The target is the bacterial nucleoid-associated protein DDZ13_03340.

Target sequence: MAGVGKLLKQAQKMQKQMEAIQEELAETILEVSSGGGAITIKINGQGDMQSIKIDPEFLKEDAEFVEETLLAAVQEASAKAKETSEEAMSAVSGGMGGFPGLM

Starting binder: SKEALAEMLMLEIIGYSLFGNIPMARRSFDELVRYAQPSEETIRLARNLIEMFDRFFRRRRNQ

This is the structural model for those sequences.
Amino acid sequence: MAGVGKLLKQAQKMQKQMEAIQEELAETILEVSSGGGAITIKINGQGDMQSIKIDPEFLKEDAEFVEETLLAAVQEASAKAKETSEEAMSAVSGGMGGFPGLM
Amino acid sequence: SKEALAEMLMLEIIGYSLFGNIPMARRSFDELVRYAQPSEETIRLARNLIEMFDRFFRRRRNQ
Repeated sequence: MAGVGKLLKQAQKMQKQMEAIQEELAETILEVSSGGGAITIKINGQGDMQSIKIDPEFLKEDAEFVEETLLAAVQEASAKAKETSEEAMSAVSGGMGGFPGLM
Repeated sequence: SKEALAEMLMLEIIGYSLFGNIPMARRSFDELVRYAQPSEETIRLARNLIEMFDRFFRRRRNQ
């Protein structure tokens, strides 16, 4: 009872932390730009892309160059969101330190 | 004892979930329900935890 009760409280704390972190990540807007500002992408901390803006003058460039620049921007946005979410989730893993004390 | 089994399985569920091994977390969950028979609150919490991590790792698919 005491061991299960302690573990239950720690798991409840972790769940509340995760819920709060996920809500915060959903509301966090990250911005990346590429092509000297020709392409701007907004993505939230959960990895959901919000918008892509492309300077109309940039669309006059060679198609392959536009495509490469856009792909780089998308990849950078995804990486930034992943990094942000992993940093936020590391606090939950830090709370995980309380579980080895059940040994 | 059932209490010791529940503690072990909850640790497995948490550990597997944190590292993205959702299939193993679910297996440990099935064992928790079937053999340790903990409170409904414990069952609901374990299920919700697995689901939260499952959603997190699915969003992380690069992706």

Every structure here, and every verdict on whether binding rises, falls or holds, is computed rather than measured.

Following A6E/G15E/L49P, how does the binder compare with the starting design in predicted binding?

Result: It binds worse in the model, and the start remains the running best. Binder Leu49, in helix 3, originally rests against target Met14, while in helix 1 Ala6 grazes target Val4 and Gly15 has no lasting contact. The mutant cannot be placed reliably on the target. Proline tends to break helices and is a natural suspect, but either new glutamate could contribute.

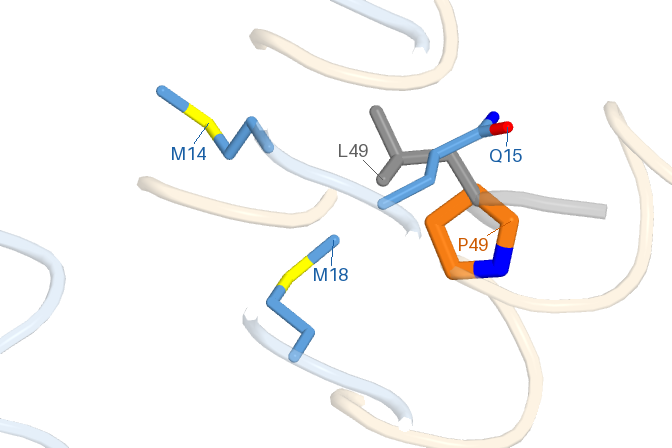
L49P, with the old side chain in gray, the new one in orange, and target Met14, Gln15 and Met18 in blue. Dashes in these pictures mark polar contacts in a single prediction; the text follows the consensus of the predictions, so the two can differ.

In the computational model, does I14H tighten or loosen the complex?

Result: It loosens the modelled complex. Binder Ile14, in helix 1, lies against target Met14 and Phe99, and with histidine there no dependable arrangement emerges. A polar ring is probably a poor partner for these greasy side chains.

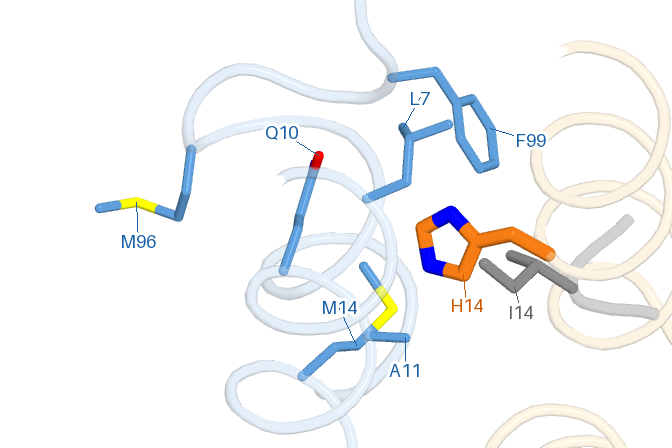
I14H among target Leu7, Gln10, Ala11, Met14, Met96 and Phe99.

True or false: M52V weakens predicted binding.

Result: False, it is predicted to strengthen binding, and M52V is carried forward. In helix 3, binder Met52 touches target Gln15, Met18 and Glu19; valine keeps Gln15 and Met18. Elsewhere, binder Phe56 gains target Met18 and Gln22, and binder Thr42 takes over from Glu41 against target Leu8. Binder Glu41 also loses its hydrogen bond to target Gln12, and binder Leu45 leaves target Ala11. The shorter side chain may let the helix settle differently, bringing Phe56 into fuller use.

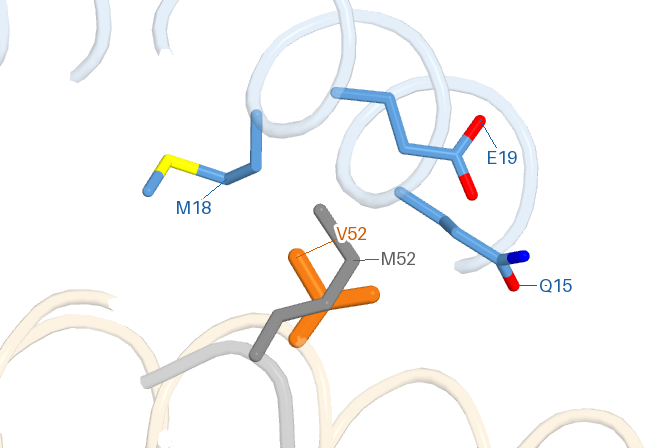
M52V beside target Gln15, Met18 and Glu19.

Is the F53D mutant expected to be a stronger binder?

Result: No, it is predicted to be weaker than the running best. Binder Phe53, in helix 3, sits among target Met14, Met18 and Met89, whose flexible, nonpolar side chains suit an aromatic ring. The mutant has no trustworthy placement, plausibly because aspartate removes that packing and brings a charge that is costly to bury.

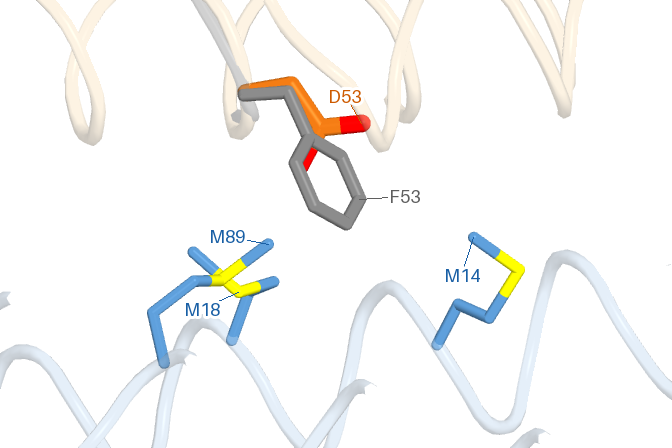
F53D, overlaid on the earlier design's pose, with target Met14, Met18 and Met89.

Which direction does predicted binding move with E7R/F53L/F56N?

Result: Sharply downward. In the running best, Glu7 in helix 1 meets target Gly3 and Leu7, Phe53 occupies the target's methionine cluster, and Phe56, a turn further along, touches target Met18, Gln22, Ser85 and Met89. How the mutant would sit is unresolved. Losing both rings seems a likely cause, though their effect cannot be separated from the charge reversal.

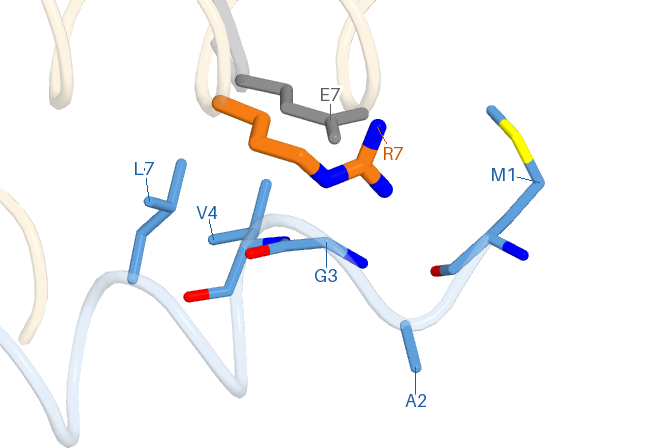
E7R, superimposed on the earlier pose, near target Met1, Ala2, Gly3, Val4 and Leu7.

Following R60P, how does the binder compare with the running best?

Result: It is predicted to bind far worse. Binder Arg60, late in helix 3, lies against target Glu86 and forms a salt bridge with it. With proline, the model settles on no convincing complex. Proline lacks both the charge and the backbone hydrogen that a helix uses for bonding, so it may distort this end of the binder.

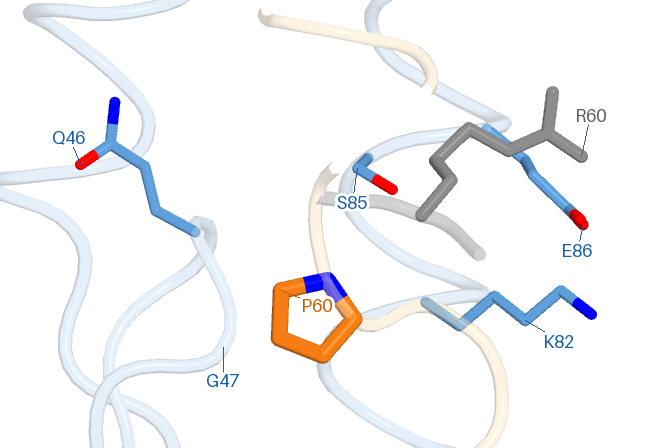
R60P, laid onto the earlier pose, near target Lys82, Ser85 and Glu86.

Does L49A tighten or loosen the modelled complex?

Result: It loosens it greatly in the prediction. In the running best, Leu49 nestles against target Ala11, Met14 and Gln15, whereas the mutant's position is uncertain. Alanine is comfortable in helices, so the likelier problem is the hollow left in the middle of the interface.

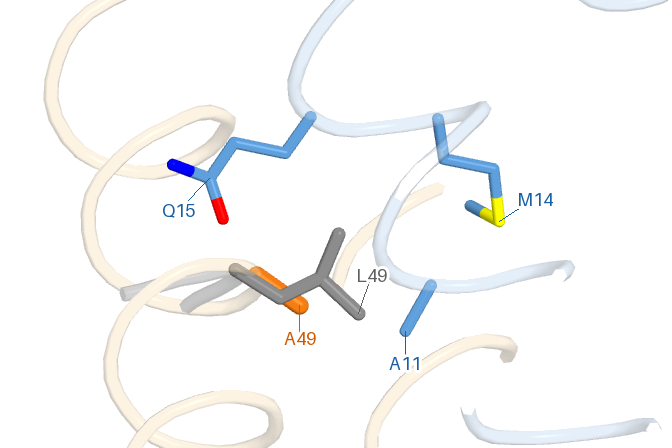
L49A, overlaid on the earlier pose, with target Ala11, Met14 and Gln15.

True or false: L49Y makes the binder weaker in the model.

Result: True, predicted binding becomes much weaker. Leucine's contacts with target Ala11, Met14 and Gln15 give way to a complex that cannot be modelled with confidence. If alanine is too small, tyrosine's rigid ring and hydroxyl may be too much for the same space.

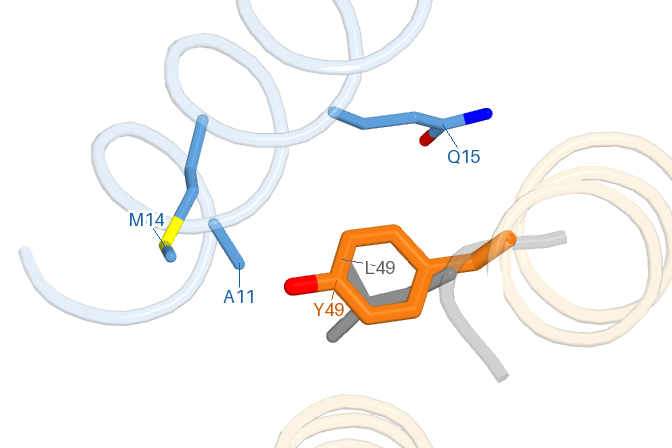
L49Y facing target Ala11, Met14 and Gln15.

Is the L49M mutant predicted to bind more strongly?

Result: No, it is computed to be weaker, though the drop is milder than with alanine or tyrosine. Methionine is nonpolar and close to leucine in size, yet it gives no assured fit against target Ala11, Met14 and Gln15. This suggests that the site favors leucine's branched shape as well as its volume. Binder Leu49 stays.

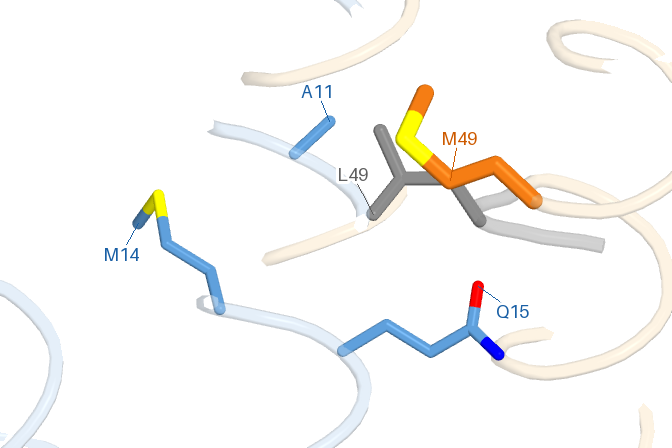
L49M alongside target Ala11, Met14 and Gln15.

Which direction does computed binding move with R60L?

Result: Steeply upward, and R60L joins M52V in the running best. Binder Leu60 gives up the salt bridge to target Glu86 but still touches that residue and adds target Lys82. Target Gln22 gains hydrogen bonds to binder Arg55 and the backbone of binder Val52, while binder Arg59 loses its salt bridge to target Asp48. Lysine and glutamate carry their charges on hydrocarbon stems, and leucine may profit from lying against those stems while, unlike proline, supporting the helix.

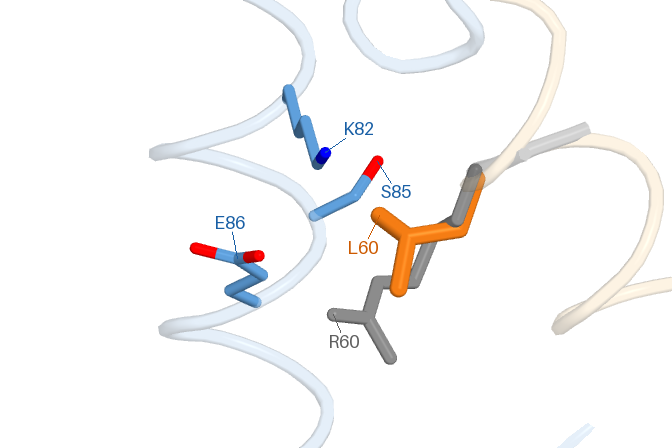
R60L beside target Lys82, Ser85 and Glu86.

Following R59L, how does binding compare with that of the running best?

Result: It is predicted to be far worse. Binder Arg59, in helix 3, leans on Gln46 in a target loop, and the leucine mutant finds no clear placement. That loop is polar and includes the acidic Asp48, so it probably suits a long, positive side chain even when no salt bridge is modelled.

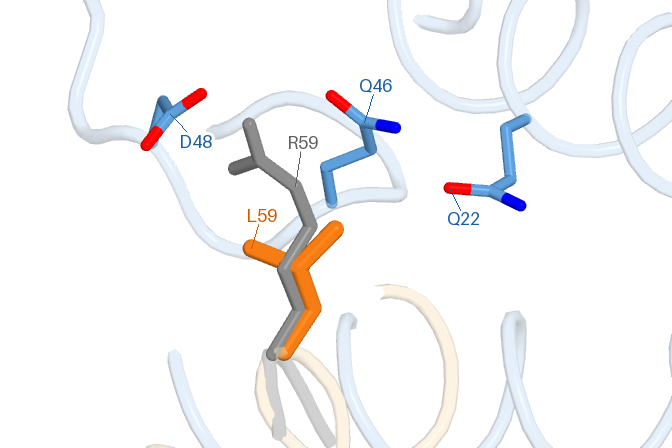
R59L, superimposed on the earlier pose, with target Gln22, Gln46 and Asp48.

In the model, does E7F/R55M/F57M tighten or loosen the complex?

Result: It loosens the predicted complex severely. Beforehand, binder Glu7 touches target Gly3 and Leu7, while in helix 3 Arg55 hydrogen-bonds to target Gln22 and Phe57 just brushes target Met89. The mutant's contacts cannot be assigned reliably. Methionine cannot donate arginine's hydrogen bond, which may matter, but no single substitution can be blamed.

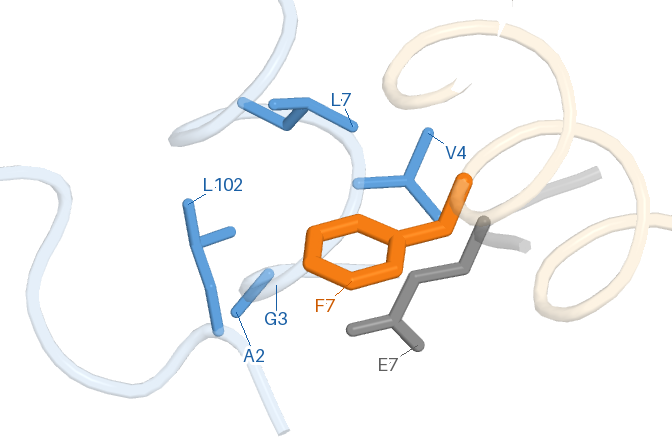
E7F near target Ala2, Gly3, Val4, Leu7 and Leu102.

True or false: L18T/V52F/F53I lowers predicted affinity.

Result: True, and the predicted loss is large. Binder Leu18, in helix 1, contacts target Met14 and Ser93, Val52 fits against target Gln15 and Met18, and Phe53 lies among the target methionines. No credible complex emerges for the mutant. Crowding at position 52 and thinner packing at 18 and 53 are all plausible, and this mutant cannot distinguish them.

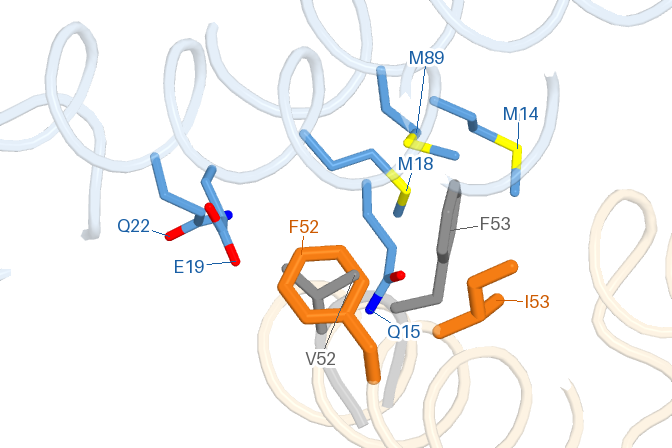
V52F/F53I with target Met14, Gln15, Met18, Glu19, Gln22 and Met89.

Is the L60E mutant a stronger binder in the model?

Result: No, it is expected to be much weaker. Binder Leu60 rests on target Lys82 and Glu86; with glutamate, the docking becomes uncertain. Although glutamate could in principle pair with the lysine, it offers less nonpolar surface and may be repelled by target Glu86.

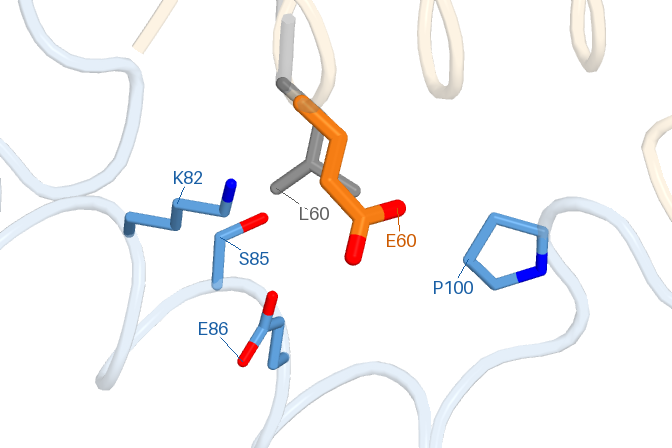
L60E near target Lys82, Ser85, Glu86 and Pro100.

Which way does predicted binding move with L45F?

Result: Far downward. Binder Leu45, early in helix 3, sits against target Leu8 and Gln12, and the mutant has no well-defined position. Both side chains are hydrophobic, so the trouble is probably the ring's bulk and shape, which could hold the helices apart.

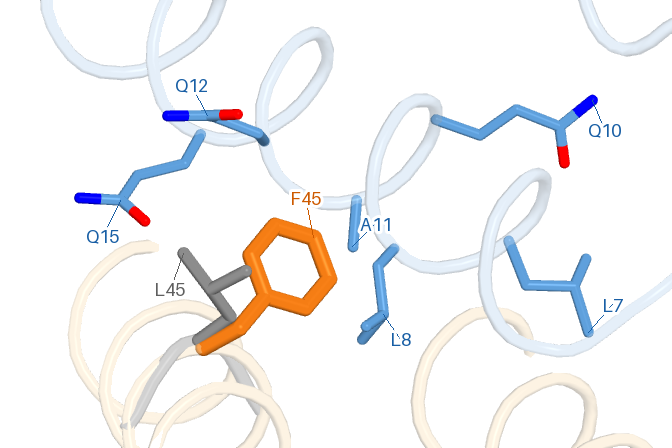
L45F, laid onto the earlier pose, near target Leu8, Ala11, Gln12 and Gln15.

Following L11E, how does the binder compare with the running best?

Result: It is predicted to bind better, and L11E is kept. Binder Leu11, in helix 1, touches target Leu7, and glutamate does the same, presumably through its hydrocarbon stem. With no other contact changing, the contacts do not explain the gain.

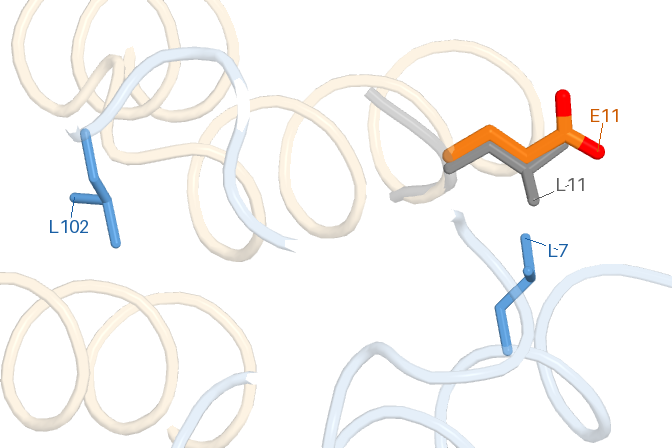
L11E beside target Leu7 and Leu102.

Does V52A tighten or loosen the computed complex?

Result: It loosens it in the model, so valine stays. Binder Ala52 still reaches target Met18 but loses target Gln15 and the backbone hydrogen bond to target Gln22. Binder Arg55 also lets go of that glutamine, although binder Ile14 picks up target Ala11. Since valine outranks both methionine and alanine, an intermediate size appears to fit best.

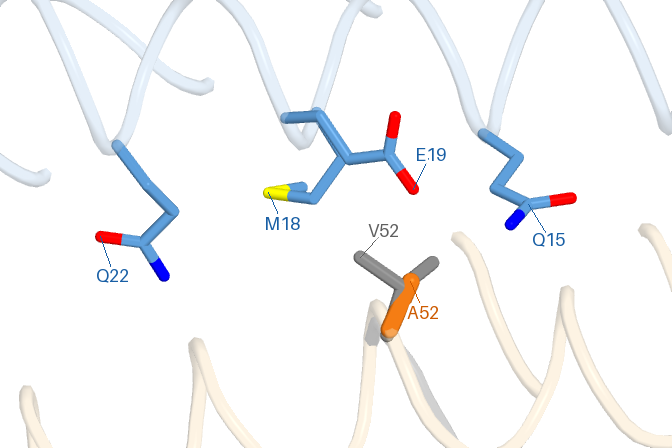
V52A with target Gln15, Met18, Glu19 and Gln22.

True or false: I14M/T42V/L45A weakens modelled binding.

Result: False, predicted binding strengthens, and all three substitutions are kept. Binder Met14 retains isoleucine's contacts with target Leu7, Gln10 and Met14 and adds target Ala11. In helix 3, binder Val42 meets target Val4 where threonine met target Leu8, and binder Ala45 only skims target Leu8 and Gln12, on which leucine rested. Binder Glu7 gains target Val4, binder Glu41 regains target Leu8, and binder Leu18 leaves target Met14. Less bulk at 45 and more reach at 14 may seat the target helix better, but the credit belongs to the set.

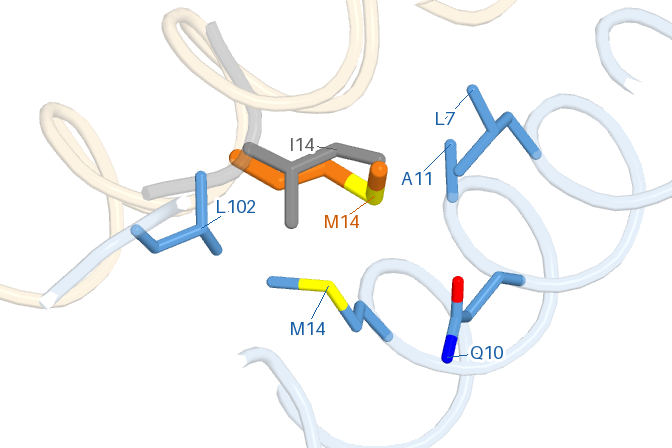
I14M among target Leu7, Gln10, Ala11, Met14 and Leu102.

The best design overall carries L11E/I14M/T42V/L45A/M52V/R60L. Its interface is modelled with confidence, and it is predicted to bind far better than the start.

Final binder: SKEALAEMLMEEIMGYSLFGNIPMARRSFDELVRYAQPSEEVIRAARNLIEVFDRFFRRLRNQ

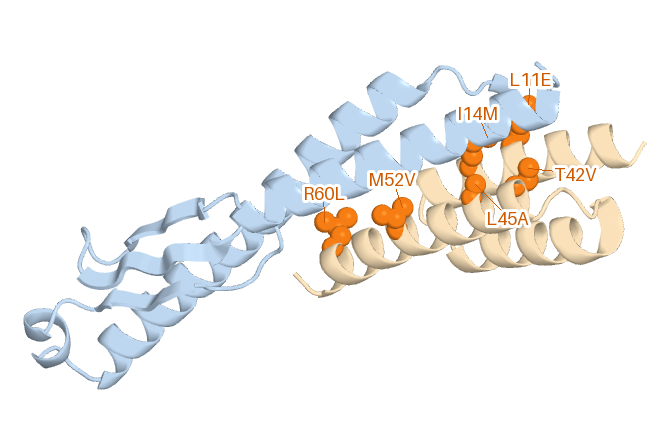
The final complex, with the target pale blue, the binder pale orange, and side chains that differ from the start as orange spheres.

What, then, does this target want from a binder? The predictions favor closely fitted nonpolar side chains along binder helix 3: leucine at 49 against target Ala11, Met14 and Gln15, compact valine at 52, and leucine at 60 against target Lys82 and Glu86. Binder Phe53 and Phe56 cover target Met18 and Met89, although the need for rings there is only inferred. Arginine is favored at binder position 59, where it ends up touching target Gln46 and again forming a salt bridge with target Asp48.

On binder helix 1, the predictions favor a nonpolar residue at 14, with methionine doing well alongside Val42 and Ala45, and they prefer glutamate to leucine at 11. They argue against proline in helix 3, histidine at 14, acidic residues at 53 or 60, leucine at 59, aromatic bulk at 45 or 49, and trimming 49 or 52 to alanine.